The target is the flagellar biosynthesis protein FliW from Arcobacteraceae.

Target sequence: MYKIELPLLGFEDIKELEIKSLDENFLTIELNNNKNLNINLVNIDYFKKDTFNFDISDDILERMQIKNRDDFKIFFTVVMQKPIEDSIVNLAAPILINEKEKLIGQYVIKNRIPKLLTTLNQNSI

Starting minibinder sequence: DEFVELFRKFVKYANEKLEKLEKEDDDDDIEEFLKEESSEFWLLAYADSNGGDPEEILEKALERFDQ

In silico complex, binder last:
């Protein structure tokens, strides 16, 4: 059971959720308000290192109880397509997960980004 | 197939709109756009996964981009 410390956009009334891991790179979150609601996330590490860089403000890090890089993971929301390489990823509002403290939150990027939405196979720039 | 074509248009227009907003250099407009589109992206993912009408969501979003 994860507590939502930063509201999920469009689902701000949800305060807790469950995480189901499919593998190292992909997660499914189950929103507590619907028994069959599954939304997919992709780990930023699925992409080549340093492909996506952005700043997280100190107050957000503090709310998420993050002291260093090893305290959390970064995911993007993804709409799965067939073939999987055409799946669409939202780069603008990553999901921060602190597994040790069981905290999850959505952060809207303050940096300029070249694309709001991209495909899984377009991560190599 | 209609979903895939609408979704590709949505992706193209969302990225084009972001590029235009960044040229205007208004941080409040950019932030609001990112929040609105991210909220719609969640709703799209939800509708696609749970038997909603993702094509209706896409059509409404595309109409907004024509403004």
């Amino acid at each position: 059971m994860y507590k939502i410390e930063l509201p999920l956009l469009g689902f701000e009334d949800i305060k807790e959720l469950e995480i189901k891991s499919l593998d190292e790179n992909f997660l499914t979150i189950e929103l507590n308000n619907n028994k069959n609601l599954n939304i997919n996330l992709v780990n930023i590490d699925y992409f080549k290192k340093d492909t996506f860089n952005f700043d997280i403000s100190d107050d957000i890090l503090e709310r998420m109880q993050i002291k260093n890089r090893d305290d959390f993971k970064i995911f993007f929301t993804v709409v799965m397509q067939k073939p999987i390489e055409d799946s669409i990823v939202n780069l603008a509002a990553p999901i921060l997960i602190n597994e040790k403290e069981k905290l999850i939150g959505q952060y809207v990027i303050k940096n300029r980004i070249p694309k709001l939405l991209t495909t899984l196979n377009q991560n190599s720039i | 197939d209609e979903f895939v074509e609408l979704f590709r248009k949505f992706v193209k227009y969302a990225n084009e709109k972001l590029e235009k907003l960044e040229k205007e250099d208004d941080d409040d407009d950019i932030e609001e756009f990112l929040k609105e589109e991210s909220s719609e992206f969640w709703l799209l993912a939800y509708a696609d996964s749970n038997g909603g009408d993702p094509e209706e969501i896409l059509e409404k979003a595309l109409e907004r981009f024509d403004q």

Every structure and binding effect described here is predicted by computation, not measured.

The first mutant carries Trp42→Met in the binder's second helix. In the starting design, the initial reference, Trp42 lies against the target's Leu8, Leu9, Phe11, Ile29, Ile39, Thr77 and Ile95 and hydrogen-bonds to its Gln106. The modelled interface improves, and this mutant becomes the reference on which further mutations are made. Met42 keeps the target's Leu8, Leu9, Phe11, Ile39 and Thr77 but gives up the rest. A flexible side chain may fit this hydrophobic patch more easily than a bulky ring.

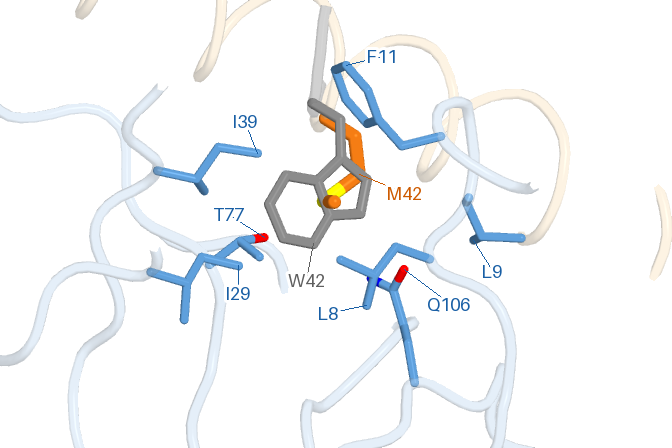
Trp42→Met, with the old side chain in gray, the new in orange, and the target's Leu8, Leu9, Phe11, Ile29, Ile39, Thr77 and Gln106 in blue. Each close-up shows one of several predicted models, with close polar atoms joined by dashes; some don't hold up in repeat predictions, and the text doesn't count them.

Leu18→Asp changes a first-helix residue that rests on the target's Ile113, Lys115 and Leu116. The mutation is expected to hurt, so Leu18 stays. Asp18 reaches only Leu116, and the binder's Asn15 loses its hydrogen bond to that residue's backbone. A short, charged side chain is probably poor cover for this largely nonpolar surface.

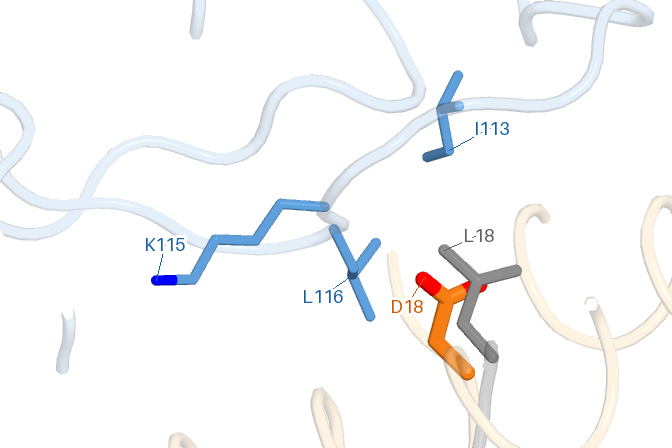
Leu18→Asp beside the target's Ile113, Lys115 and Leu116.

Phe7→Leu replaces a first-helix ring that contacts the target's Val79, Gln81 and Ile88. The mutant is superior by the score and becomes the reference. Leu7 retains Gln81 and Ile88 but leaves Val79, while the binder's Asn50 gains a hydrogen bond to the backbone of the target's Leu37. A smaller hydrophobic residue seems sufficient here, though the contacts do not clearly explain the gain.

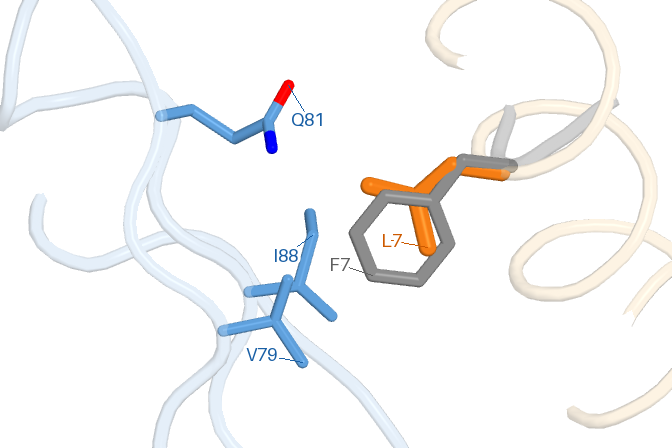
Phe7→Leu with the target's Val79, Gln81 and Ile88.

The next mutant combines Glu22→Gln in the first helix with Tyr46→Ala, Asp48→His and Ser49→Glu in the second. On the target, Glu22 touches Arg112 and hydrogen-bonds to the Ile113 backbone, Tyr46 covers Phe11, Leu37 and Ile39, Asp48 meets Val79, and Ser49 hydrogen-bonds to Asn40. Together the mutations are expected to help, and all four enter the reference.

Gln22 preserves the old contacts, and Ala46 still touches the target's Phe11 and Ile39. His48 adds a hydrogen bond to the backbone of the target's Met80, and Glu49 now lies against Asn40 as well as bonding to it. The binder's Ser39 also gains a bond to the backbone of the target's Gly10. The added polar contacts may contribute, but no single mutation can be credited.

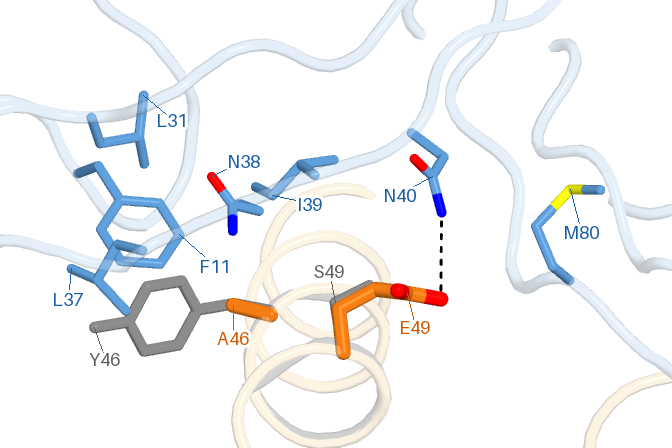
Tyr46→Ala and Ser49→Glu among the target's Phe11, Leu31, Leu37, Asn38, Ile39, Asn40 and Met80.

Met42→Tyr alters the residue that sits against the target's Leu8, Leu9, Phe11, Ile39 and Thr77. The modelled interface deteriorates sharply, and the reference keeps Met42. Of those partners, Tyr42 holds only Leu9 and Thr77. Its rigid ring and polar hydroxyl probably fit the patch badly, in line with methionine's earlier advantage over tryptophan.

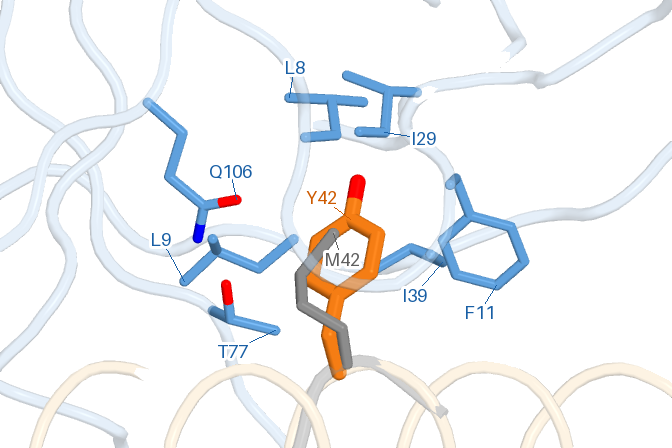
Met42→Tyr at the target patch that includes Leu8, Leu9, Phe11, Ile39 and Thr77.

Phe3→His lies near the start of the first helix, where the phenylalanine only grazes the target's Val79 and Gln81. By the score this mutant is inferior, and it is dropped. His3 has no stable target contact, and the binder's Glu31 and Leu34 lose their packing against the target's Lys110 and Val108, respectively. Phenylalanine may offer useful hydrophobic cover or support the binder's own fold.

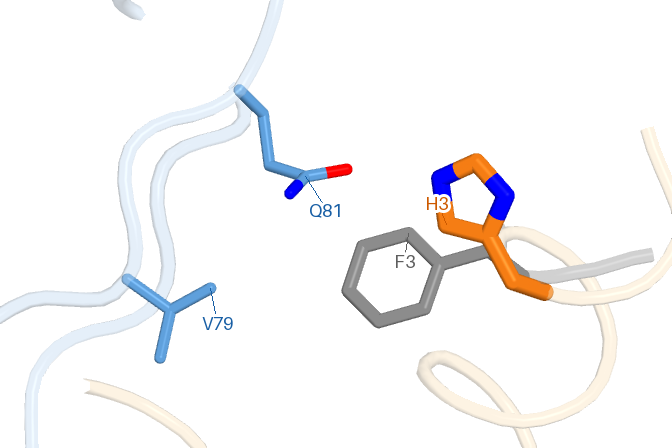
Phe3→His near the target's Val79 and Gln81.

Phe3→Val puts a small, branched hydrophobic residue in place of the same ring, at the fringe of the target's Val79 and Gln81. This too is expected to hurt and is not kept. Val3 makes no lasting contact with the target, and the binder's Ser39 loses its bond to the target's Gly10. Hydrophobicity alone appears insufficient, so size or shape may matter.

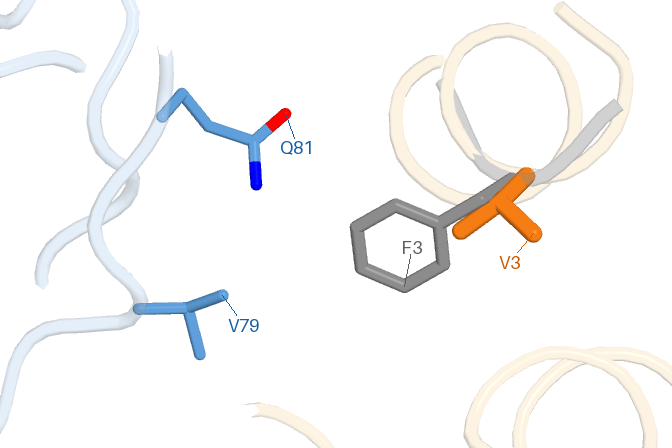
Phe3→Val near the target's Val79 and Gln81.

Asp25→Gly, Glu37→Ala, Glu55→Asp and Leu58→Val come together. Asp25, in a binder loop, forms a salt bridge with the target's Arg112, and Glu37 in the second helix leans on the target's Leu116. The other two sit in the third helix without a regular target partner. The modelled interface deteriorates, leaving the reference unchanged. Gly25 trades the salt bridge for a backbone hydrogen bond, Ala37 scarcely reaches Leu116, and the binder's Ile30 leaves Arg112. A looser hold on this target loop is plausible, but effects from the third helix cannot be excluded.

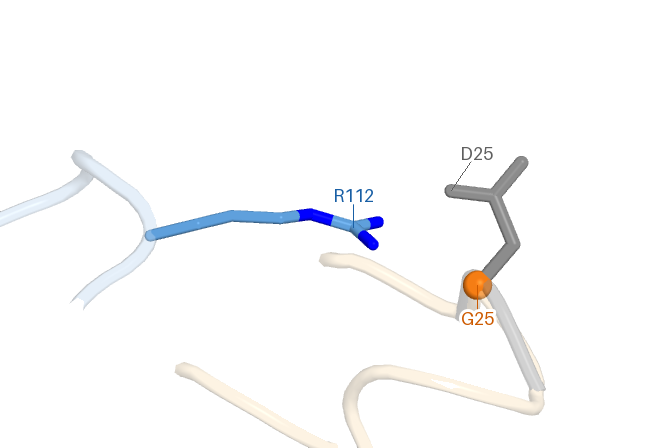
Asp25→Gly next to the target's Arg112.

Val11→Ile enlarges a first-helix residue nestled against the target's Ile88, Leu117 and Ile125. The result is inferior by the score, so Val11 remains. Ile11 keeps Ile88 and Leu117 but loses Ile125. Contacts gained elsewhere, including a hydrogen bond from the binder's His48 to the target's Gln81, do not compensate. The extra carbon may shift a helix that already fits closely.

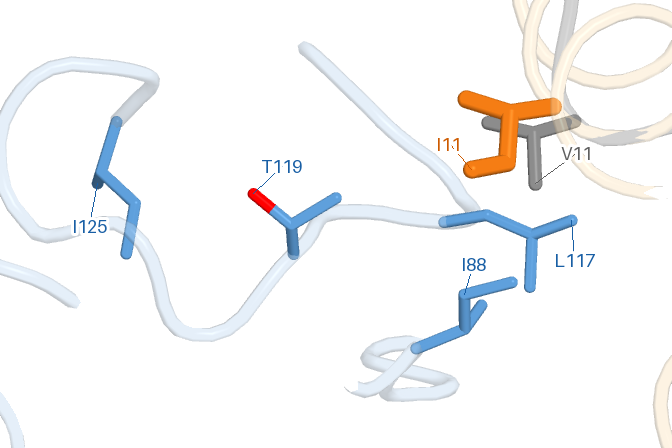
Val11→Ile with the target's Ile88, Leu117, Thr119 and Ile125.

Leu44→Phe changes a second-helix residue in contact with the target's Val79. It is expected to hurt considerably and is discarded. Despite its size, Phe44 only brushes Val79, and the neighbouring binder residue Leu43 comes away from the target's Phe11. The ring probably cannot occupy leucine's space without disturbing nearby packing.

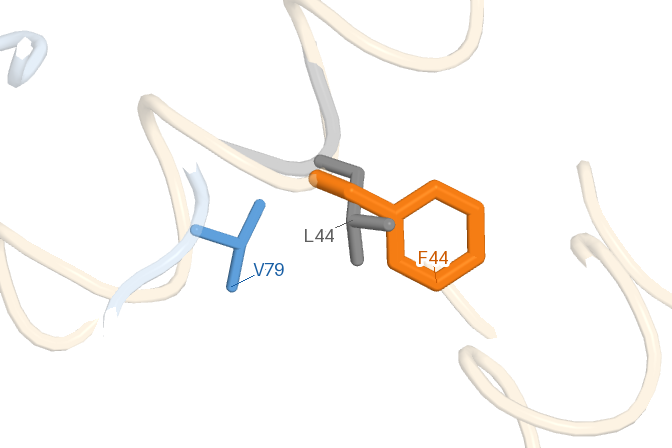
Leu44→Phe beside the target's Val79.

Phe10→Ile exchanges a first-helix ring that rests on the target's Leu117. The modelled interface deteriorates, and Phe10 is retained. Ile10 hardly meets Leu117, and the binder's Val11 loses the target's Ile125. The shorter side chain, branched close to the backbone, seems to lack the necessary reach.

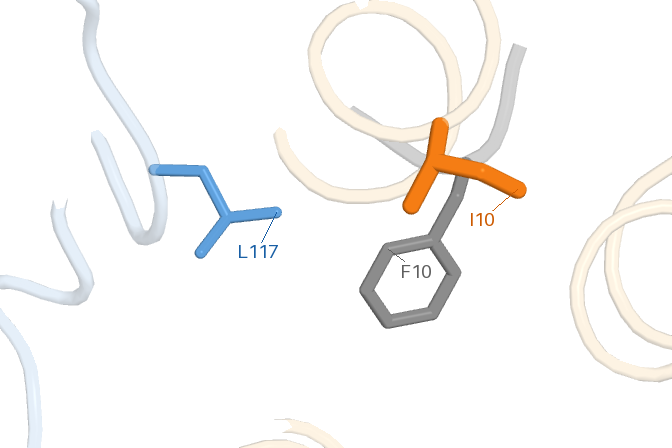
Phe10→Ile beside the target's Leu117.

Another mutant joins Phe3→Leu, Phe10→Leu, Ile30→Tyr and Met42→Ile. On the target, Phe3 skims Val79 and Gln81, Phe10 contacts Leu117, Ile30 lies along Arg112, and Met42 occupies the patch around Leu9 and Phe11. This combination is far inferior by the score, and none of it is adopted.

Leu3 just reaches the target's Gln81, and Leu10 keeps its Leu117. Tyr30 hydrogen-bonds to the target backbone at Asn111 and Ile113, but the binder's Asp25 loses its salt bridge to Arg112. Ile42 touches only the target's Phe11 and Ile39. The lost salt bridge and reduced packing may outweigh the new bonds, though the blame cannot be assigned to one mutation.

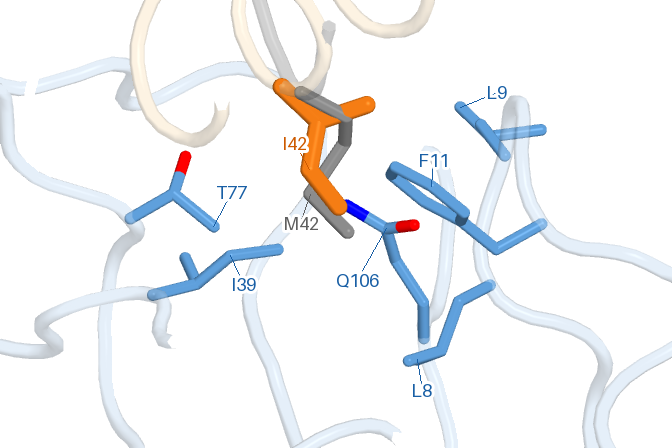
Met42→Ile among the target's Leu8, Leu9, Phe11, Ile39, Thr77 and Gln106.

Lys35→Arg keeps the positive charge of a second-helix residue that touches the target's Leu9 and Val108. The modelled interface is about as good as before, and the reference stands. Arg35 contacts Val108 but not Leu9, suggesting that either long, basic side chain can serve here.

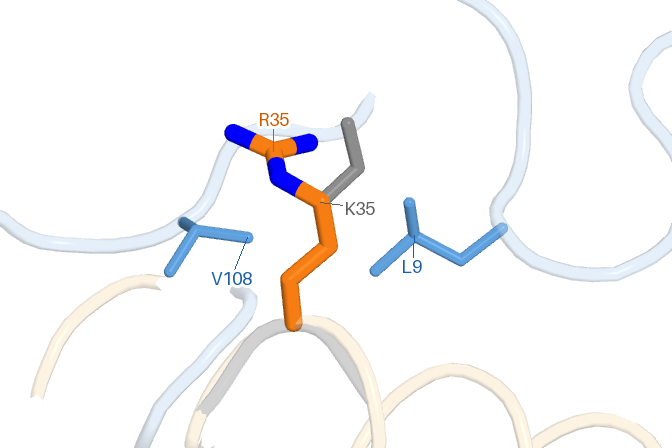
Lys35→Arg with the target's Leu9 and Val108.

Phe3→Arg brings a charge to the position that lightly touches the target's Val79 and Gln81. The mutation is expected to hurt and is left out. Arg3 finds no consistent target partner, and the binder's Leu34 loses the target's Val108. As with histidine and valine, the ring seems to matter more than its sparse contacts can explain.

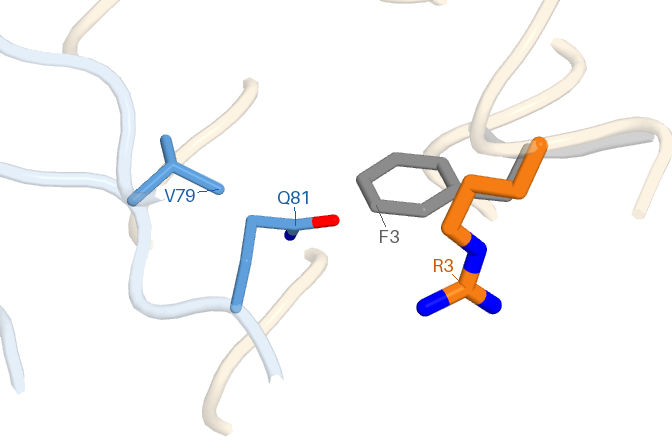
Phe3→Arg near the target's Val79 and Gln81.

Asp1→Ser, Lys35→Arg and Met42→Thr are tried together. Asp1, at the binder's tip, has no stable target contact, Lys35 meets the target's Leu9 and Val108, and Met42 lies against its Leu8, Leu9, Phe11, Ile39 and Thr77. The modelled interface improves, and all three mutations pass into the reference.

Ser1 stays free of the target, and Arg35 again touches its Val108. Thr42 contacts only the target's Leu9 and Phe11 but adds a hydrogen bond to the Leu9 backbone, which may repay the lost packing. Lys35→Arg made little difference alone, but the other two mutations are not isolated, so the gain belongs to the set.

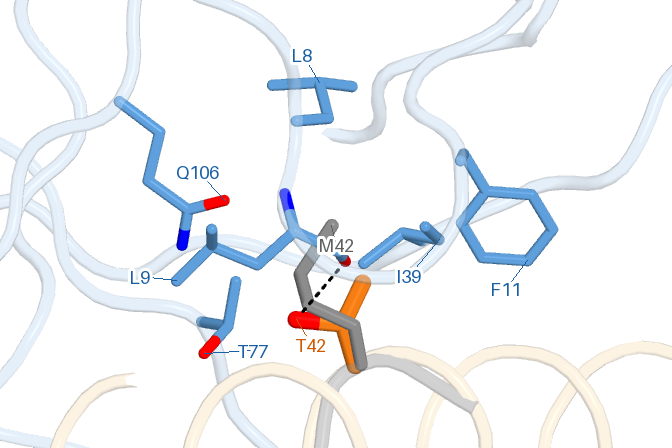
Met42→Thr among the target's Leu8, Leu9, Phe11, Ile39, Thr77 and Gln106.

Glu31→Ile, Arg35→Lys, Ser39→Met and Phe41→Tyr all fall in the second helix. On the target, Glu31 forms a salt bridge with Lys110, Arg35 touches Val108, and Ser39 meets Leu9 and bonds to the Gly10 backbone. Phe41 sits among the target's Thr77, Val78, Val79, Ile88, Val89, Asn90 and Leu117. The mutant is inferior by the score and is not carried forward.

Ile31 and Met39 keep their neighbours but lose the salt bridge and hydrogen bond, while Lys35 regains the target's Leu9. Tyr41 bonds to the backbone of the target's Ile88 but leaves Thr77, Val78 and Val89. The binder's Thr42 and His48 also lose their bonds to the target backbone. Any of these losses could contribute.

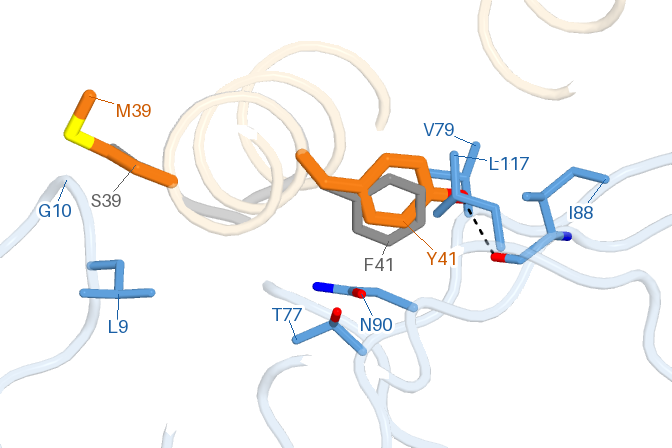
Phe41→Tyr and Ser39→Met with the target's Leu9, Gly10, Thr77, Val79, Ile88, Asn90 and Leu117.

The best design overall carries Asp1→Ser, Phe7→Leu, Glu22→Gln, Lys35→Arg, Trp42→Thr, Tyr46→Ala, Asp48→His and Ser49→Glu. It is far superior to the starting design by the score, and its interface is predicted with confidence.

Final sequence: SEFVELLRKFVKYANEKLEKLQKEDDDDDIEEFLREESSEFTLLAAAHENGGDPEEILEKALERFDQ

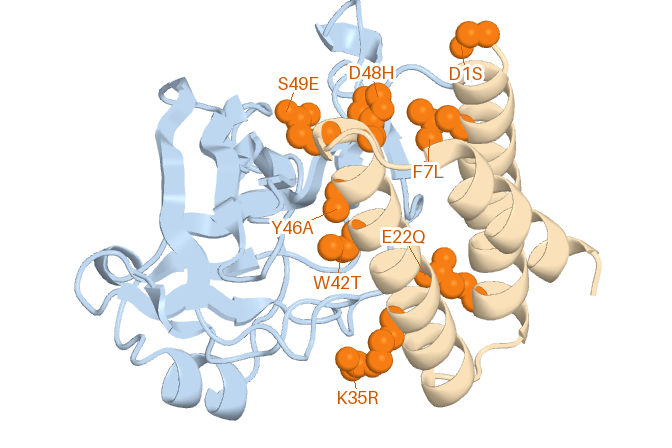
The whole final complex, with the target pale blue, the binder pale orange, and side chains that differ from the start as orange spheres.

Against FliW, the predictions favor a closely fitted hydrophobic face on the binder's first two helices. Phe41 lies at its centre on the target's strands, with Leu7, Phe10, Val11 and Leu44 covering the target's Val79, Ile88 and Leu117, and Leu18 covering its Ile113 and Leu116. Binder position 42 does better with methionine, or with threonine in the combination tried, than with tryptophan or tyrosine.

Around that face, the favored design places acidic residues at 25, 27 and 31 opposite the target's Arg112 and Lys110. Its Asn15, Gln22, Ser39, Thr42, His48 and Asn50 hydrogen-bond to the target backbone, and position 35 accepts lysine or arginine. The predictions argue against aspartate at binder position 18, extra bulk at 11 or 44, isoleucine at 10, and replacing Phe3 merely because it makes little contact.